# Substitutions in a minibinder against the KH-like domain of Der

The target is the KH-like domain of the GTPase Der from Chlamydia trachomatis serovar L2b.

Target sequence: TKLSTSLVNKVLASAMQRHHPQVINGKRLRIYYAIHKTTTPFTFLLFINSNSLLTKPYELYLKNTLKAAFNLYRVPFDLEYKAKP

Starting minibinder (92 residues), the first baseline: SEAMRRAKRLAAKAMRMLRNGEGDIDPKEALLFREYAKLVDAYERSEDPAERRELADRIERLYDFVQDAIDAAKERERRRRARGLPPPRANQ

Structure prediction before any mutation:
């Protein structure tokens, strides 16, 4: 299964525009870039500003967005994160 | 710009490491290196100012991630050699 990196980033940016992440201590989650691995399990690696700004409800929102955009229903996949400010 | 010239050099370094087997690069680092190089190449080819600004921002945000990955891969190689262990197996 091949996904466009450009489309993945576009989908995530659009999702964040529709539903902004929660502001915590004056900051909000930023996703700098996302890349995907086609190996098993399927994985999206997200480069973000801080792990502490990612809430469980928001993570679920991002997962559901990716499922809908790429038809990943019933396909196990992981989100992994690398954080720097 | 100077920031983009620096990014081009870093992408070239990362890709040389992949080609030459320099450092103990794990699969996520290899993926990051390839994607970073693609971003730099896309920036250099783009004629659309808005696209260039978006690409430049992503390249700038990823710079330290790539530098950290290079450093980590070299440190793993250094520690492995200090323990007298053979290099990771490669098919390249």
């Amino acid at each position: 299964t091949k996904l466009s990196t450009s489309l993945v980033n576009k989908v995530l940016a659009s999702a964040m525009q529709r539903h902004h992440p929660q502001v915590i201590n004056g900051k909000r989650l930023r996703i700098y870039y996302a890349i995907h691995k086609t190996t098993t399990p399927f994985t999206f690696l997200l480069f973000i500003n801080s792990n502490s700004l990612l809430t469980k409800p928001y993570e679920l929102y991002l997962k559901n967005t990716l499922k809908a955009a790429f038809n990943l229903y019933r396909v196990p996949f992981d989100l992994e994160y690398k954080a720097k400010p | 710009s100077e920031a983009m010239r620096r990014a081009k050099r870093l992408a070239a370094k990362a890709m040389r490491m992949l080609r030459n087997g320099e450092g103990d690069i794990d699969p996520k680092e290899a993926l990051l290196f390839r994607e970073y190089a693609k971003l730099v190449d896309a920036y250099e080819r783009s004629e659309d100012p808005a696209e260039r600004r978006e690409l430049a921002d992503r390249i700038e945000r990823l710079y330290d991630f790539v530098q950290d990955a290079i450093d980590a891969a070299k440190e793993r190689e250094r520690r492995r050699r200090a323990r007298g262990l053979p290099p990771p197996r490669a098919n390249q």

Every structure and binding outcome here comes from computation, not experiment.

## Design 1: E35F

E35F, applied to the starting binder, yields a much looser predicted binder. E35, on the binder's helix 2, hydrogen-bonds to target Y33 and rests against target I35. With phenylalanine there, the model cannot place the binder reliably. The ring cannot replace the hydrogen bond, and its bulk may also fit poorly. The baseline keeps E35.

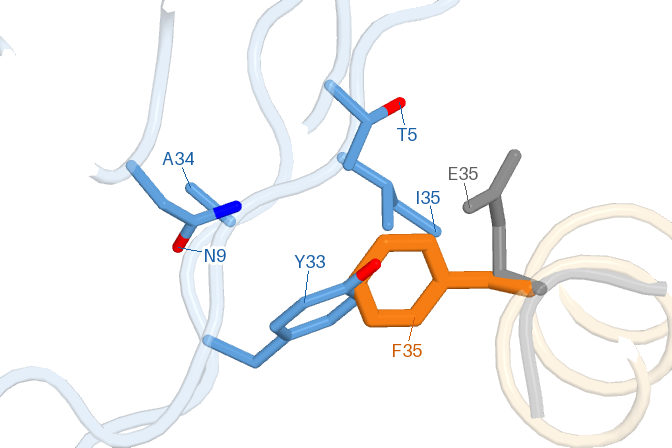
E35F laid onto the earlier design's pose near target T5, Y33 and I35, with the old side chain gray, the new one orange and target residues blue. In every panel, a dashed line is a polar contact in that particular model; some don't hold up in repeat predictions, and the text doesn't count them.

## Design 2: K38R

For K38R, the model expects binding to rise sharply. Neither lysine nor arginine at this helix 2 position makes a lasting target contact, so direct contacts do not explain the gain.

Elsewhere, binder D26 gains a salt bridge to target K82. Binder K28 gives up its salt bridge to target E80, lies against target K82 and hydrogen-bonds to the backbone of target Y81. Binder R61 and L62 lose their packing with target Y32 and F47, respectively. Arginine may act indirectly, by changing how helix 2 sits. K38R is carried forward in the new baseline.

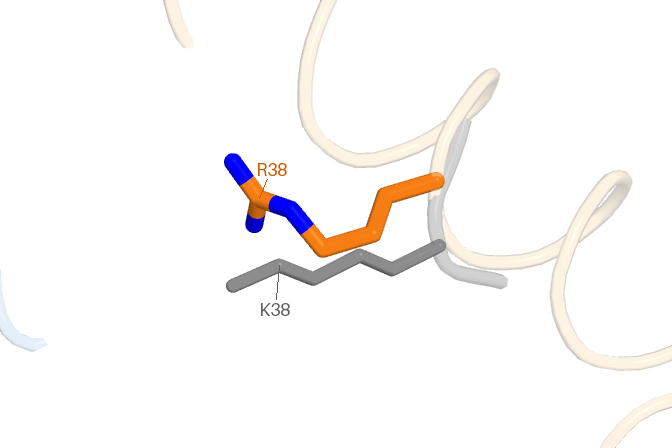
K38R, with no target residue near enough to draw.

## Design 3: L62W

The binder with L62W should bind the target less avidly than the baseline, according to the model. L62, on helix 3, touches target Y33, while tryptophan also reaches target Y32 and F47. The wider contact brings no benefit, perhaps because the rigid indole fits among these aromatic rings less comfortably than leucine. L62 stays.

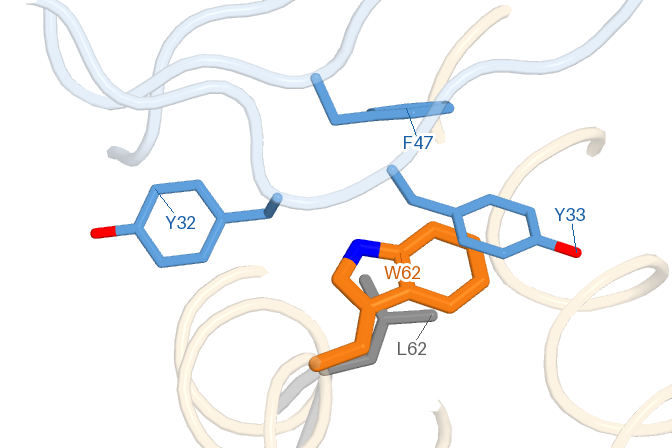
L62W with target Y32, Y33 and F47.

## Design 4: E35V

With E35V, predicted binding goes down steeply. Valine keeps the packing against target Y33 and I35 but cannot hydrogen-bond to the tyrosine. The salt bridge from binder D26 to target K82 also disappears, and binder K28 returns from the backbone of target Y81 to target E80. Nonpolar contact alone seems a poor replacement for glutamate's polar tip, and the substitution is dropped.

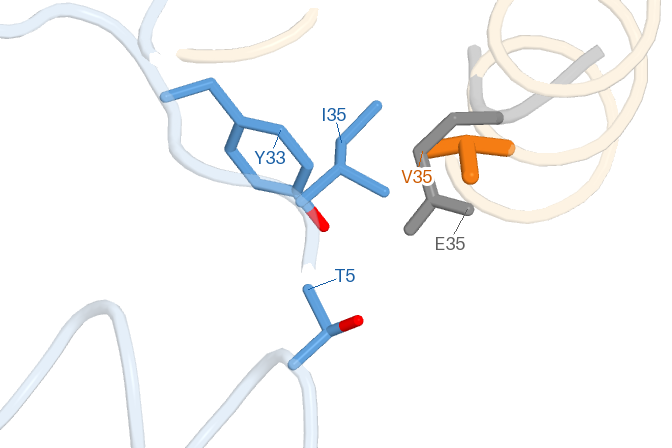
E35V with target T5, Y33 and I35.

## Design 5: F65Y

With F65Y introduced, the computed affinity holds about steady. F65, on helix 3, lies against target Y32, F47, K82, A83 and K84. Tyrosine keeps the packing with target Y32, F47 and K84 and hydrogen-bonds to the backbone of target K82 and A83. Those bonds may only repay the cost of removing water from the hydroxyl. The baseline keeps F65.

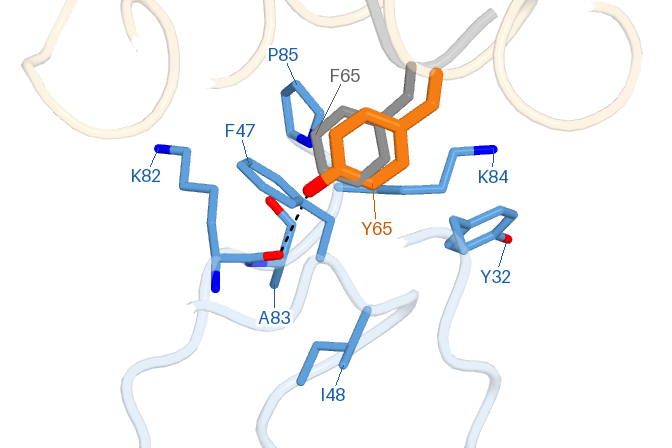
F65Y among target Y32, F47, K82, A83 and K84.

## Design 6: K28Y

K28Y appears to impair modelled binding severely. K28, on helix 2, lies along target L45 and K82 and hydrogen-bonds to the backbone of target Y81. Tyrosine keeps that packing and adds target F47, but loses the hydrogen bond. The salt bridges from binder D26 and E29 to target K82 go too. This polar network seems worth more than the added packing, and K28 stays.

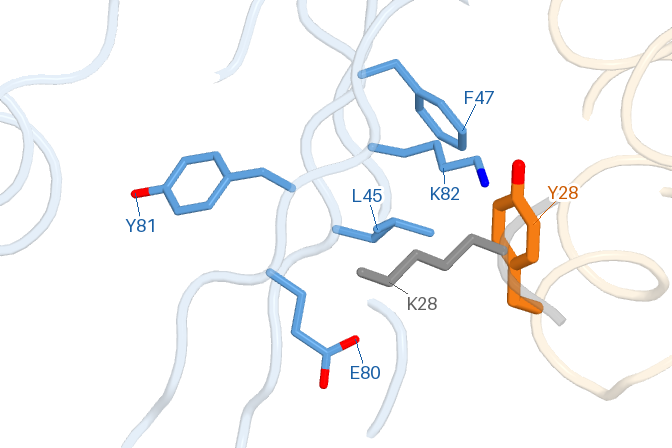
K28Y with target L45, F47, Y81 and K82.

## Design 7: K28L

K28L, applied to the baseline, is predicted to yield a far looser binder. Leucine touches target K37 in place of L45 and K82, and its side chain has no donor for the backbone of target Y81. Binder D26 and E29 again lose target K82, which suggests that lysine helps hold this end of the interface together. The baseline is unchanged.

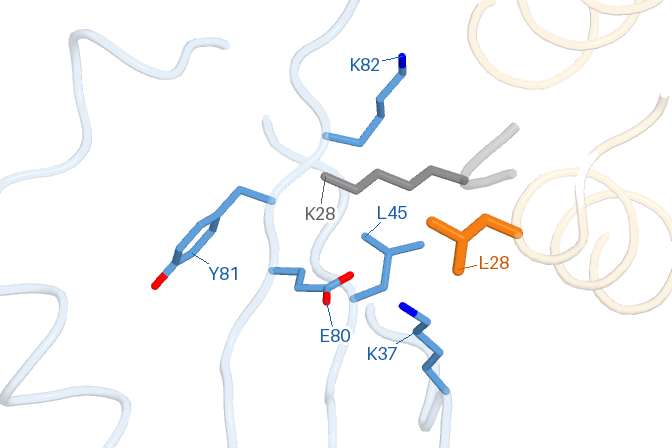
K28L with target K37, L45, Y81 and K82.

## Design 8: K28F

For K28F, the model expects binding to fall sharply. No dependable bound arrangement emerges, so the new contacts cannot be described. Like leucine and tyrosine, phenylalanine lacks lysine's flexible chain and terminal amine, a plausible common cause of the losses. The baseline retains lysine.

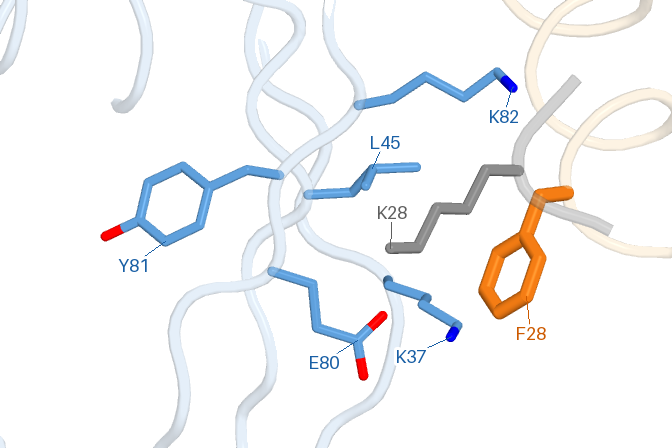
K28F with target L45, E80, Y81 and K82.

## Design 9: S46A

The binder with S46A is expected to bind far less avidly than the baseline. Position 46 lies in a binder loop, where neither residue contacts the target consistently. Even so, binder E29 loses its packing and salt bridge with target K82, and binder A72 leaves target P85. Serine often stabilizes the ends of helices, so an effect on the binder's shape is possible, though the contacts do not establish it. S46 stays.

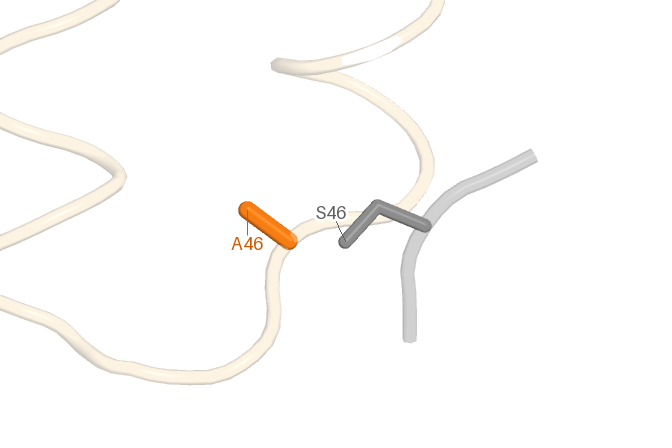
S46A, with no target residue within drawing range.

## Design 10: L31F

Modelled binding goes down markedly with L31F. L31, on helix 2, rests against target K37, whereas phenylalanine meets target I35 and H36. Binder K28 trades target Y81 and K82 for a salt bridge to E80, and binder D26 loses target K82. The larger ring may nudge the helix away from its favored contacts. It is not kept.

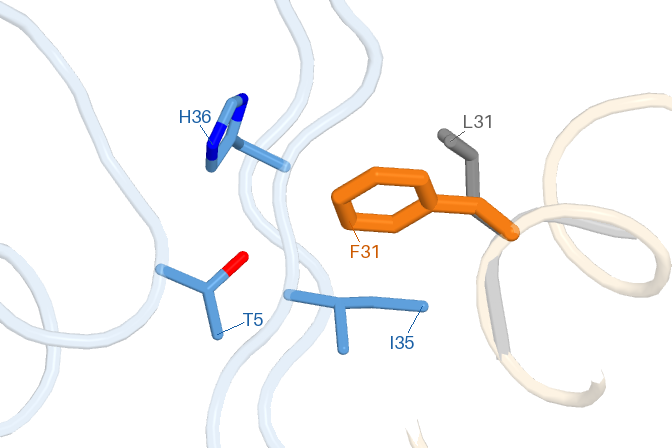
L31F with target T5, I35 and H36, the old binder laid onto the new pose.

## Design 11: L39K

With L39K introduced, the predicted affinity falls a long way. Both side chains at this helix 2 position touch target Y33, and no other contact changes, so the contacts leave the loss unexplained. One possibility is that leucine covers the ring without the cost of partly burying a charge. L39 remains.

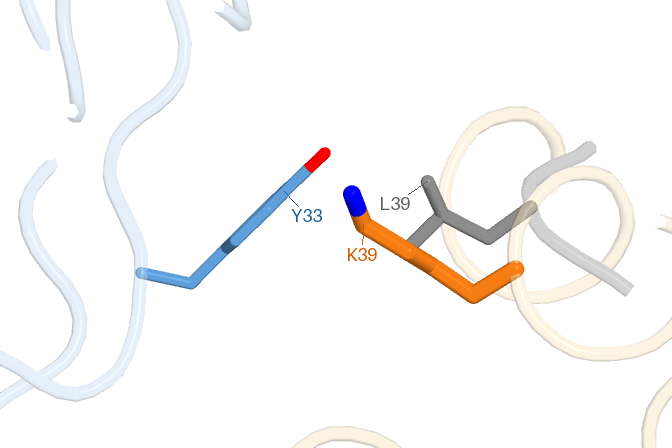
L39K beside target Y33.

## Design 12: L31E

L31E appears to impair computed binding greatly. Glutamate touches target I35 instead of K37 and forms no salt bridge with that lysine. The binder shifts on the target: its K28 loses target L45 and the Y81 backbone, and its D26 loses target K82. Together with L31F, this suggests that position 31 needs a moderately sized aliphatic side chain. The baseline keeps leucine.

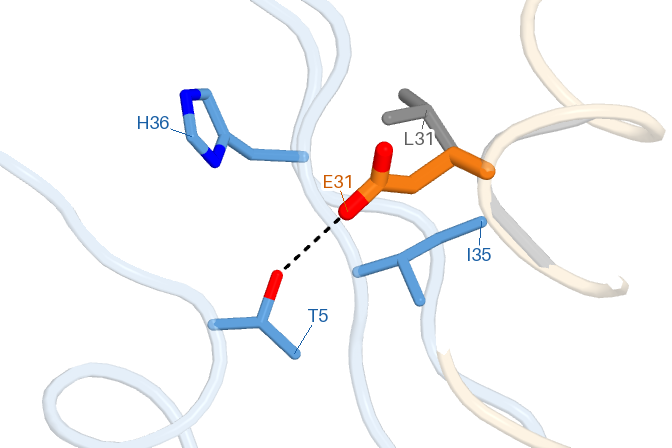
L31E near target T5, I35 and H36, with the old binder overlaid on the new pose.

## Design 13: L62V

L62V yields a much looser binder in the prediction. Leucine reaches target Y33, but with valine the model finds no trustworthy placement for the binder. Valine is shorter and less suited to a helix, and either property could matter. Since tryptophan also loses ground, leucine's size and shape seem well matched here, and it stays.

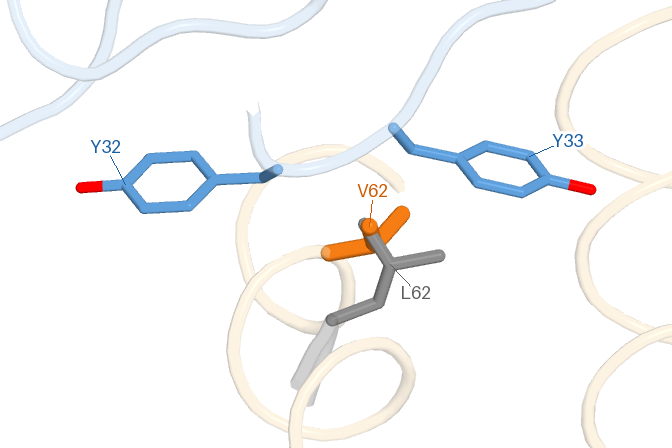
L62V with target Y32 and Y33.

## Design 14: E35I

For E35I, the model expects binding to fall heavily, and it cannot settle on how the binder docks. Isoleucine offers nothing to replace glutamate's hydrogen bond to target Y33. Like valine, it also branches close to the backbone, which may strain helix 2. The substitution is set aside.

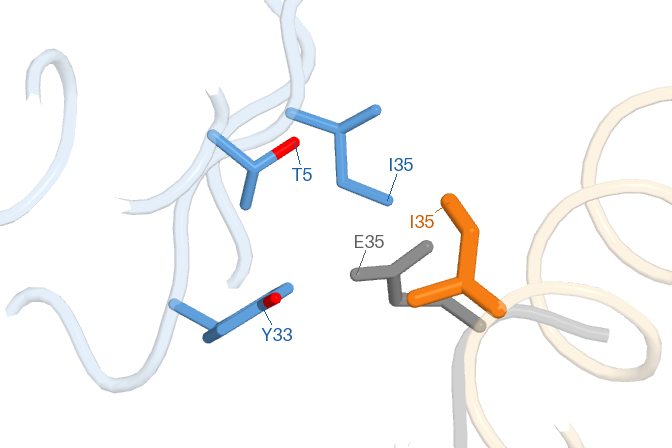
E35I with target T5, Y33 and I35.

## Design 15: E35A

The binder with E35A is predicted to bind less avidly than the baseline. Alanine only grazes target Y33 and I35, and the hydrogen bond is gone. Binder D26 loses target K82, while binder K28 leaves target L45 and Y81 for E80. The loss is milder than with valine or isoleucine, possibly because alanine suits a helix and crowds nothing. E35 stays.

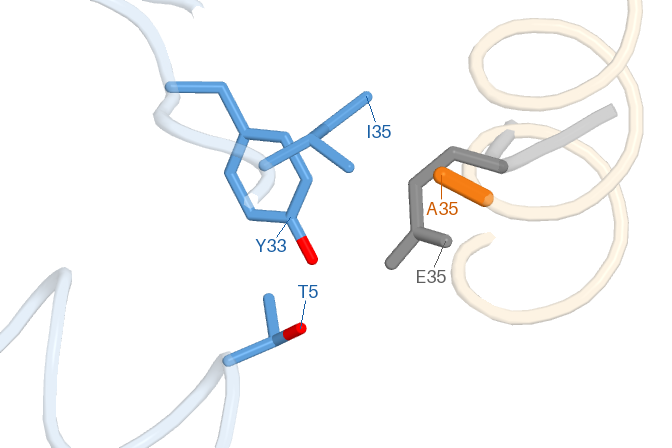
E35A beside target T5, Y33 and I35.

## Design 16: A69T

With A69T, predicted binding goes up. Alanine and threonine at this helix 3 position both just brush target P85. Binder L62 gains packing with target Y32, and binder F65 loses contact with target K82. Binder R76 also no longer sits near that lysine. Relief of this repulsion between positive charges may contribute, but the contacts of position 69 itself do not explain the gain. A69T joins K38R in the baseline.

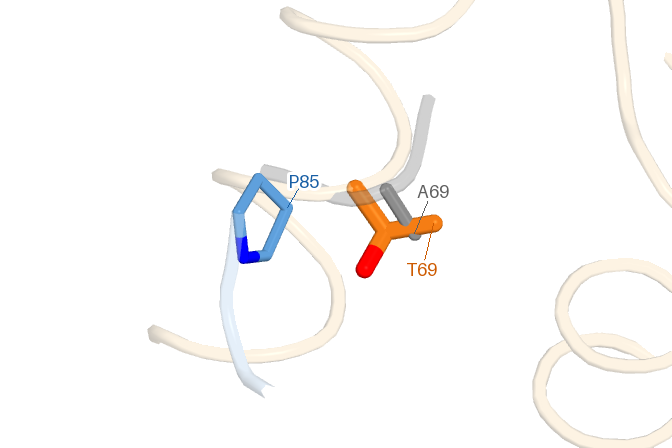
A69T beside target P85.

## Design 17: R89A

With R89A introduced, the modelled affinity stays about level. Position 89 sits in a loop near the binder's C-terminus, and neither residue engages the target steadily. The arginine therefore seems to matter little to the interface. The substitution is not carried forward.

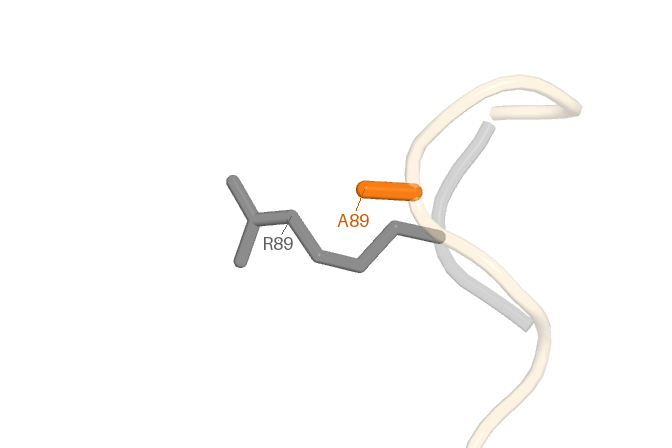
R89A, with no target residue close enough to show.

## Design 18: E35M

E35M appears to impair predicted binding. Methionine keeps contact with target I35, which binder L31 now touches too, but it loses both the packing and the hydrogen bond with target Y33. A flexible, unbranched chain seems better tolerated than valine or isoleucine, yet it cannot stand in for the carboxylate. The baseline keeps E35.

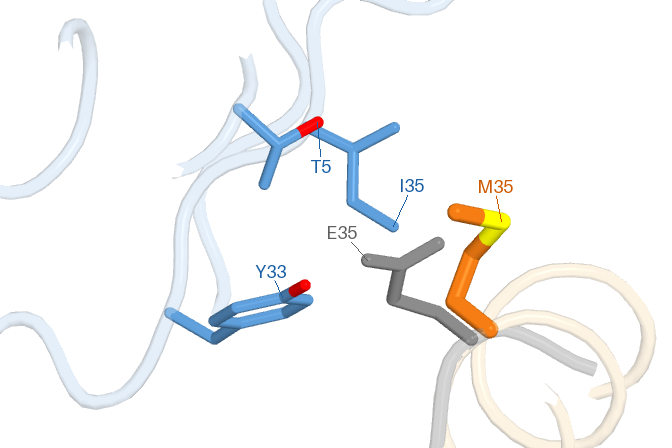
E35M with target T5, Y33 and I35.

## The best design and what the target favors

The best design carries K38R and A69T. It is predicted to bind far better than the starting binder, and its interface is modelled with confidence.

Final sequence: SEAMRRAKRLAAKAMRMLRNGEGDIDPKEALLFREYARLVDAYERSEDPAERRELADRIERLYDFVQDTIDAAKERERRRRARGLPPPRANQ

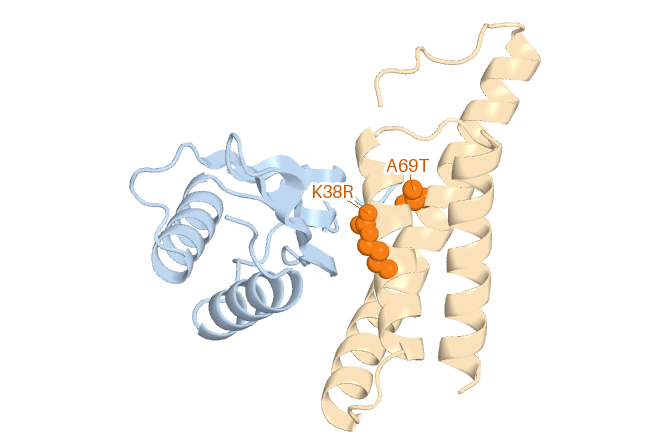
The whole final complex, with the target pale blue, the binder pale orange and the side chains that differ from the start as orange spheres.

The predictions favor a binder that covers the target's strand residues Y32, Y33 and F47 with nonpolar side chains, here binder L32, L39, L62 and F65. Leucine is preferred to lysine at 39 and to tryptophan or valine at 62, while 65 accepts phenylalanine or tyrosine. Binder position 31, against target K37, favors leucine over phenylalanine or glutamate.

Specific polar contacts matter alongside this packing. Binder E35, bonded to target Y33, and binder K28, bonded to the backbone of target Y81, outperform every replacement tried. Acidic binder residues also meet the target's lysines, with D26 and E29 at K82, E54 at K10 and D68 at K84, although no substitution tests them directly. Positions with little or no target contact count as well: the predictions favor arginine at binder position 38, serine at 46 and threonine at 69.

The predictions disfavor trading the hydrogen bonds at binder positions 28 and 35 for nonpolar contact, replacing L31 or L39 with the charged residues tried, and adding aromatic bulk at 28, 31, 35 or 62, even where the ring touches more of the target.